Nanobody design against a PadR-like transcriptional regulator

The target is a PadR-like family transcriptional regulator: MAESRDTQLLKGVLPMLALAALARDETYGYELVTVLRDAGLDDLSTGTLYPVLTRLEREGLLTSRLVASTSGPARKYYRPSEVGRQALADHRAAWAELVAVTARVLDGAPPTPHPTDTTGTTDAPAPAADRGLLR

The starting nanobody, numbered sequentially along its chain: QVQLQESGGGLVQAGGSLRLSCAASGSRYIMGIMGWYRQAPGKQRELVAHSYSTGSTKYADSVKGRFTISRDNAKNTVYLQMNSLKPEDTAVYYCNAMRYGLGFEKYEYWGQGTQVTVSS

All structures and binding effects here are model predictions, and experiments might show something different.

Step 1. The binder mutations S53->F in CDR2 and L102->F in CDR3 are expected to reduce affinity greatly. Originally, S53 hydrogen-bonds to target Q86, and L102 rests against target A94, W95 and L98. Phenylalanine lacks serine's hydroxyl and adds bulk at both sites, but the variant has no reliable pose to show which change matters. The starting design remains the current lead.

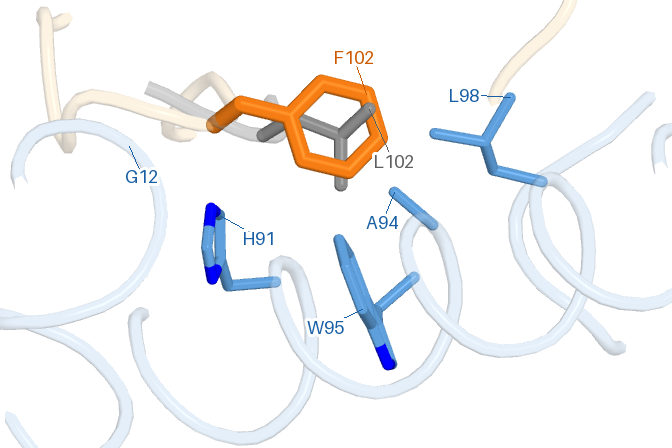
L102->F near target H91, A94, W95 and L98, with the old side chain gray, the new one orange and target residues blue. These views use one predicted model apiece and draw its polar contacts as dashes; the text goes by what most predictions agree on, which may be fewer bonds.

Step 2. With G32->T and I33->Q in CDR1, predicted affinity is far lower. Binder G32 only grazes target Q86 and D90, while I33 lies against Q86. A branched threonine may crowd this spot, or glutamine may replace useful nonpolar surface. The model cannot place the variant with confidence, and neither mutation is kept.

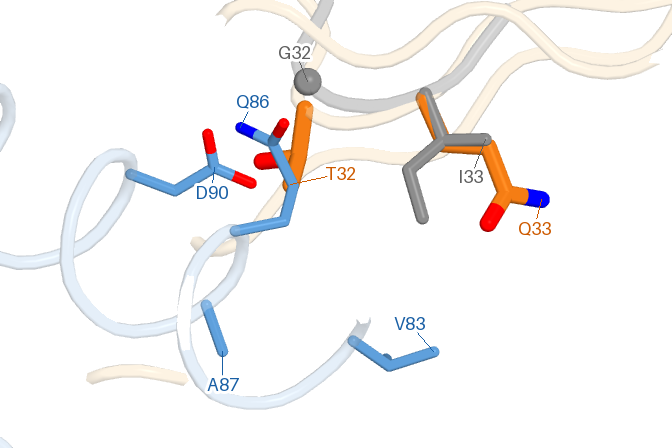
G32->T and I33->Q near target V83, Q86, A87 and D90, with the variant overlaid on the earlier pose.

Step 3. Y29->R in CDR1 and T54->L in CDR2 are together expected to enhance affinity. Binder Y29 lies across target A93, A94 and E97; arginine keeps the A94 contact and forms a salt bridge with E97. Leucine gives up threonine's side-chain hydrogen bond to target Q86 but keeps the backbone one, and its larger nonpolar surface also reaches R85 and A89. As the pose shifts, binder F104 gains target L56 and L88, while binder R28 and S56 lose some packing. Either mutation could be responsible, and this variant becomes the current lead.

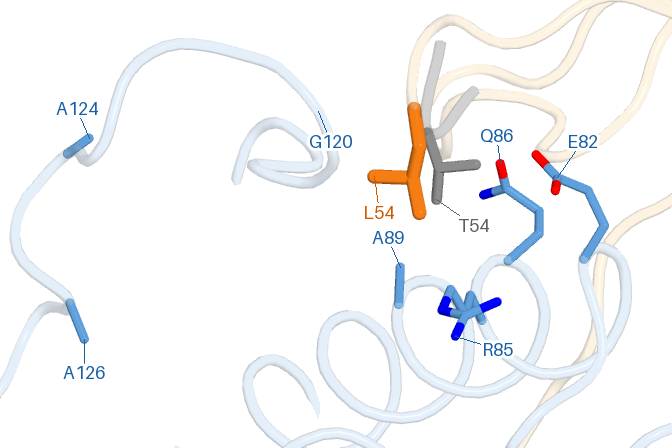
T54->L beside target E82, R85, Q86 and A89.

Step 4. A variant carrying Y52->F in CDR2 and L102->F is predicted to bind more weakly. Without its hydroxyl, the ring at binder position 52 still covers target E82, V83 and Q86. F102 adds target H91 and L98 to leucine's A94 and W95, but binder F104 loses target L56. The larger ring may disturb its neighbor in the loop, so touching more residues need not help. The lead is unchanged.

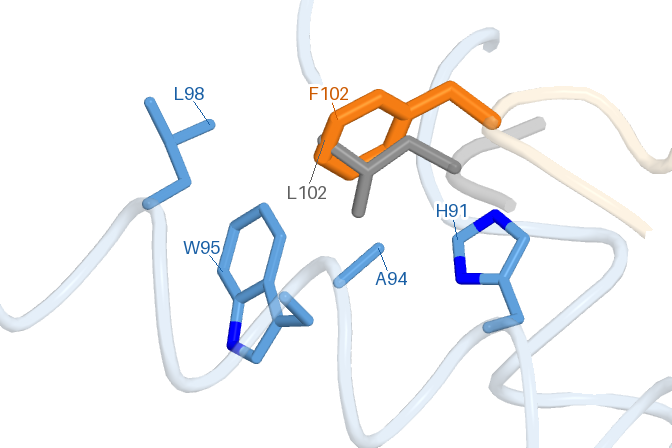
L102->F among target H91, A94, W95 and L98.

Step 5. L54->F combined with Y100->R in CDR3 is expected to hurt badly. Binder F54 loses target A89 and the backbone bond to Q86. R100 gains a salt bridge with target E59 and keeps L61, A87 and the backbone bond to D90, but gives up tyrosine's contact with V83. The pose moves, and binder F104 loses target M16 and L88. The new charge pair apparently cannot offset these losses, and both mutations are dropped.

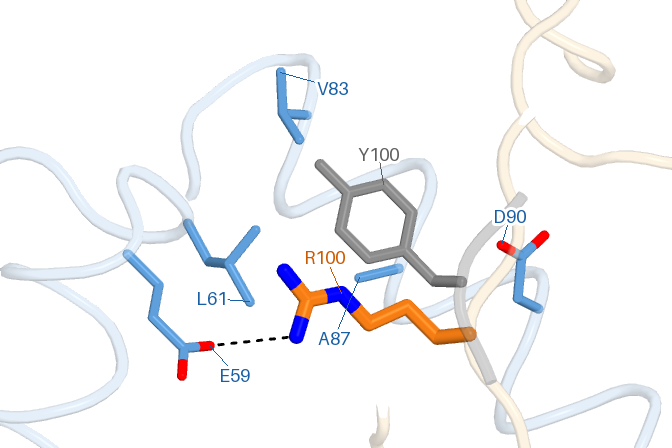
Y100->R with target E59, L61, V83, A87 and D90.

Step 6. Predicted affinity is much lower with Y52->F, S56->G, Y100->R and F104->R. In the current lead, binder S56 in CDR2 hydrogen-bonds to target E82, and F104 in CDR3 fills a largely hydrophobic pocket that includes target P15, M16, L19, L56 and L61. Burying a charge there is a plausible problem, though four simultaneous changes and no dependable pose leave the cause open. None is carried forward.

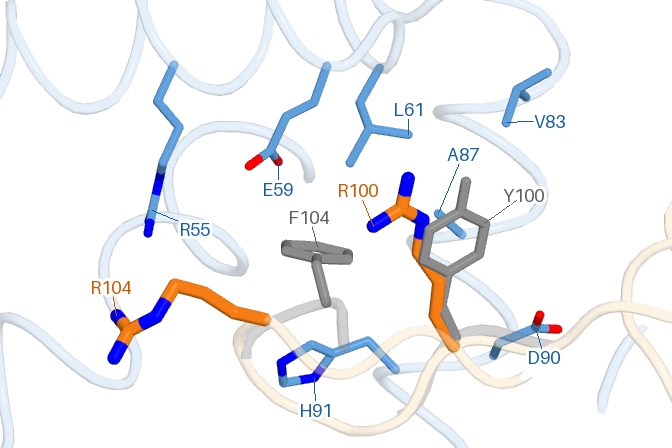
F104->R and Y100->R near target R55, E59, L61, A87 and H91, with the variant overlaid on the earlier pose.

Step 7. R28->K in CDR1 together with S56->G is predicted to be harmless, leaving affinity about the same. Lysine trades arginine's salt bridge with target E97 for contact with target H114, and glycine loses the hydrogen bond to E82. Binder L54 also slips off target R85. These interactions seem dispensable, perhaps because exposed polar groups are nearly as well satisfied by water. The current lead stays.

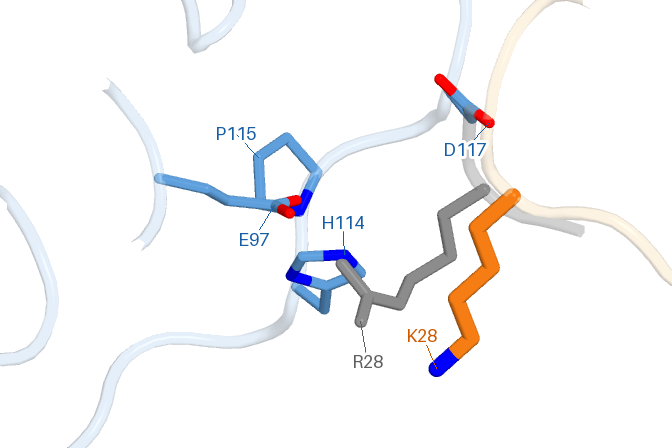
R28->K near target E97, H114, P115 and D117.

Step 8. The pair L54->R and L102->H is predicted to be very harmful. In the lead, binder L54 sits on target R85, Q86 and A89, and L102 on A94 and W95. Arginine might be repelled by R85, and histidine may be too polar for its patch. With no trustworthy pose these remain guesses, and both leucines stay.

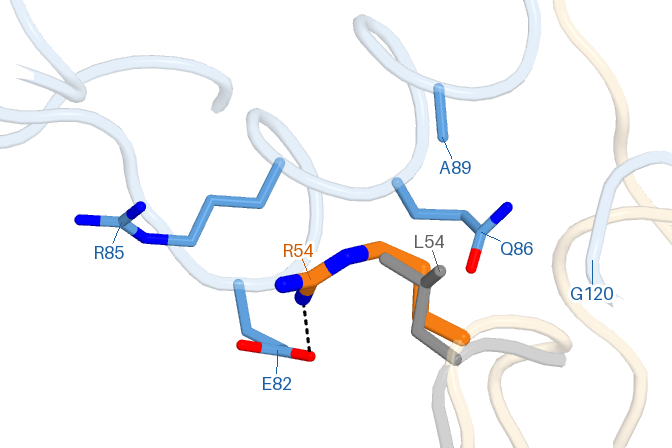
L54->R near target E82, R85, Q86 and A89.

Step 9. With G32->S, Y52->F, K58->D and M98->R, the nanobody is predicted to bind more tightly. Where glycine hardly makes contact, binder S32 presses against target Q86 and hydrogen-bonds to D90, a plausible source of the gain. F52 keeps tyrosine's contacts, position 58 in CDR2 stays clear of the target, and position 98 in CDR3 goes from brushing target D90 to brushing V83. The pose shifts, costing binder R29 its contact with target A94 and binder L54 its contact with R85. No mutation can be credited alone, and all four enter the current lead.

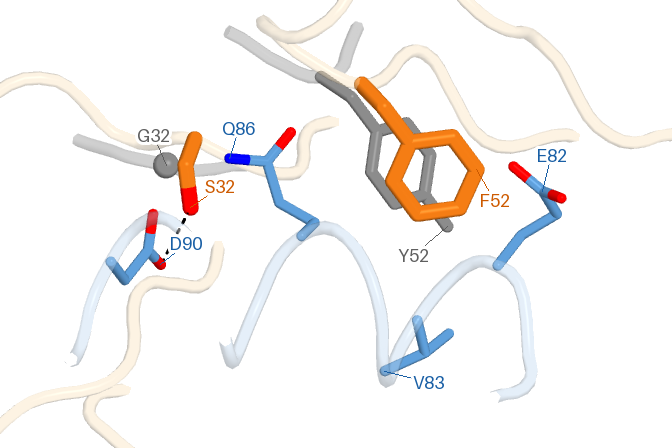
Y52->F and G32->S with target E82, V83, Q86 and D90.

Step 10. R29->V with L102->R is expected to reduce affinity sharply. Binder R29 only just reaches target E97 in this lead, and valine could not pair with that charge at all. Arginine at binder position 102 would bring a charge onto nonpolar target A94 and W95, which seems the likelier cost. No convincing pose emerges to check this, and the pair is discarded.

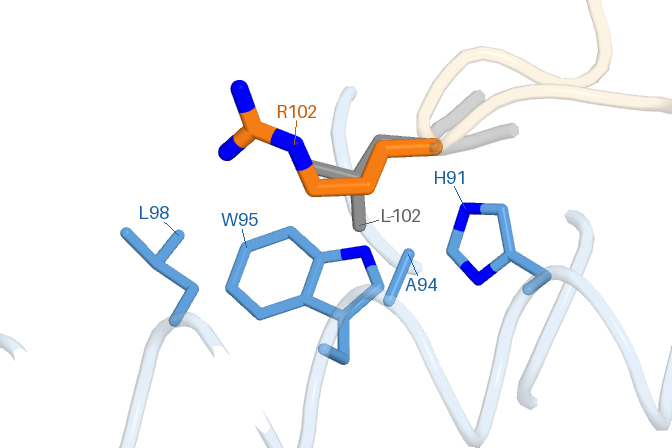
L102->R near target H91, A94, W95 and L98.

Step 11. Combining L54->F, L102->G, G103->S and F104->L gives far lower predicted affinity. In a shifted pose, binder F54 again lacks target A89 and the backbone bond to Q86. G102 bonds to target H91 through its backbone but has no side chain to cover A94 and W95, while S103 loses glycine's bond to H91. L104 retains only target P15, A87 and H91 from phenylalanine's pocket. Lost hydrophobic burial probably contributes, and the lead stands.

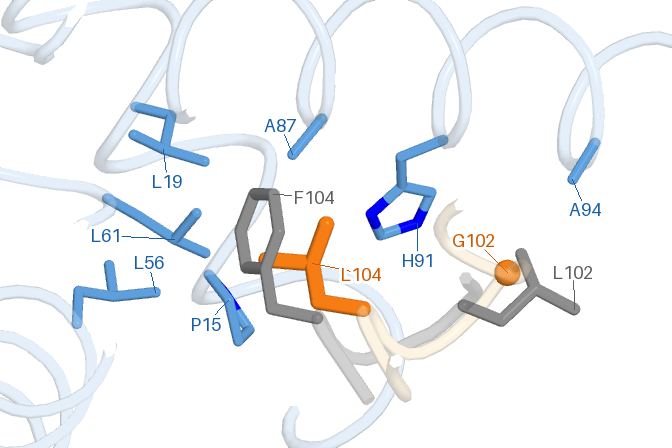
F104->L and L102->G with target P15, L19, L56, L61, A87, H91 and A94.

Step 12. S53->D and the CDR3 mutation E105->I are jointly predicted to be helpful. Binder D53 keeps the backbone bond to target Q86 but loses serine's side-chain bond, and neither residue at binder position 105 makes lasting contact with the target. The contacts do not explain the improvement. Both mutations join the current lead.

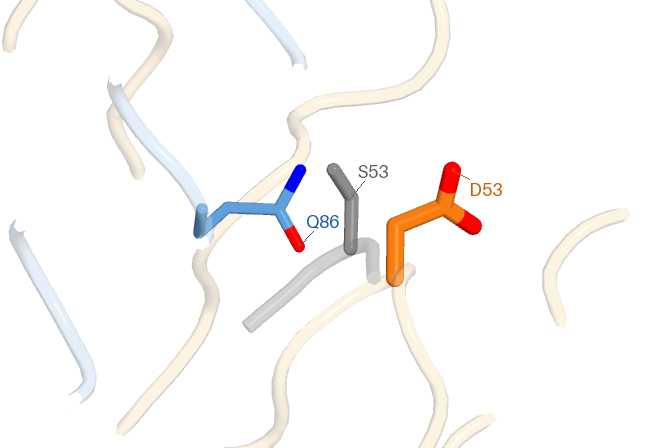
S53->D beside target Q86.

Step 13. The variant with R28->M and Y100->G is predicted to bind far more weakly, and its placement is uncertain. Binder R28 has no stable target contact in this lead, whereas Y100 spreads over target L61, V83, A87 and D90. Removing that ring is the more likely cause, since glycine leaves the surface uncovered and may loosen CDR3. Neither mutation is adopted.

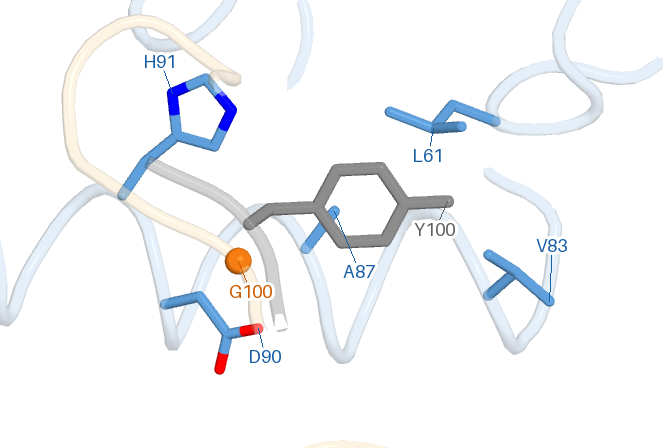
Y100->G near target L61, V83, A87, D90 and H91, with the variant overlaid on the earlier pose.

Step 14. R29->K and F104->I together are expected to hurt a great deal. Binder R29 forms a salt bridge with target E97 in the current lead, but lysine merely skims target T118. F104, which now lies against target P15, V52, R55 and L56, gives way to an isoleucine touching P15, L19, A87 and H91 in an altered pose. New backbone bonds from binder positions 103 and 104 to target R55 apparently do not compensate for the missing ring and salt bridge. The lead is retained.

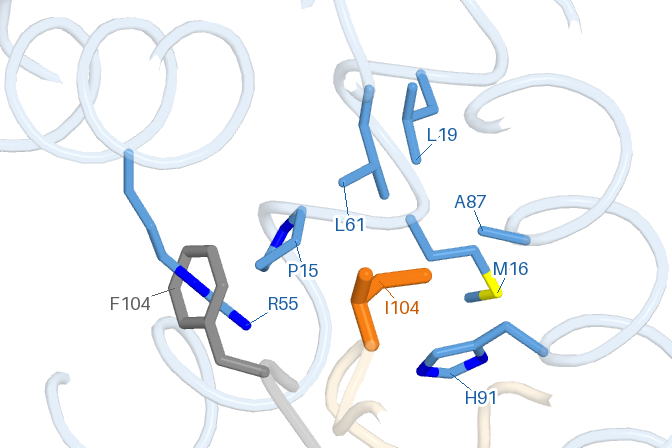
F104->I with target P15, M16, L19, R55, L61, A87 and H91, with the old binder overlaid on the new pose.

Step 15. For L54->H with L102->Y, predicted affinity is much lower. Binder H54 adds hydrogen bonds to target E82 and Q86 but loses leucine's packing on R85 and A89. Y102 keeps target H91 and W95 and gains L98, yet loses M16 and A94 as the pose changes. Leucine's shape and nonpolar surface may matter more than extra polar bonds, and both mutations are set aside.

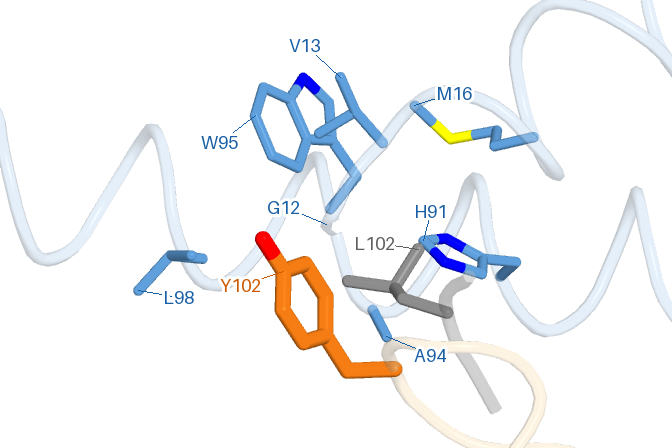
L102->Y with target G12, M16, H91, A94, W95 and L98.

The best design is the lead from step 12, carrying Y29->R, G32->S, Y52->F, S53->D, T54->L, K58->D, M98->R and E105->I. It has a confidently modelled interface and is predicted to bind far more tightly than the start: QVQLQESGGGLVQAGGSLRLSCAASGSRRIMSIMGWYRQAPGKQRELVAHSFDLGSTDYADSVKGRFTISRDNAKNTVYLQMNSLKPEDTAVYYCNARRYGLGFIKYEYWGQGTQVTVSS

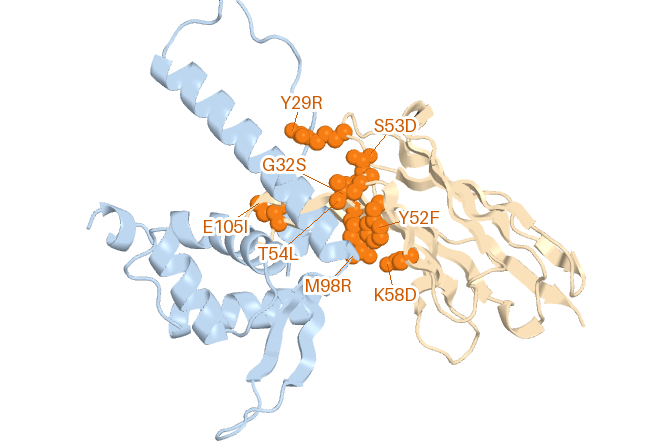
The final complex, with the target pale blue, the binder pale orange and side chains that differ from the start as orange spheres.

For this target, the predictions favor a hydrophobic CDR3: Y100 over target L61, V83, A87 and D90, L102 against target M16, H91, A94 and W95, and F104 against target P15, V52, R55 and L56. The intervening binder glycines, G101 and G103, make backbone hydrogen bonds to target H91 and G12.

Around target Q86, they favor a small hydrogen-bond donor at binder position 32 to reach D90, isoleucine at 33, an aromatic ring at 52 and leucine at 54, with the backbones of 53 and 54 bonding to Q86. Arginine at binder position 29 suits target E97, while binder R28 and S56 appear more negotiable.

The predictions argue against replacing binder Y100 or F104 with smaller or charged residues, and against swapping L54 or L102 for aromatic or charged ones, even when new contacts appear. Because every mutation comes with at least one other, these preferences are inferred from combinations.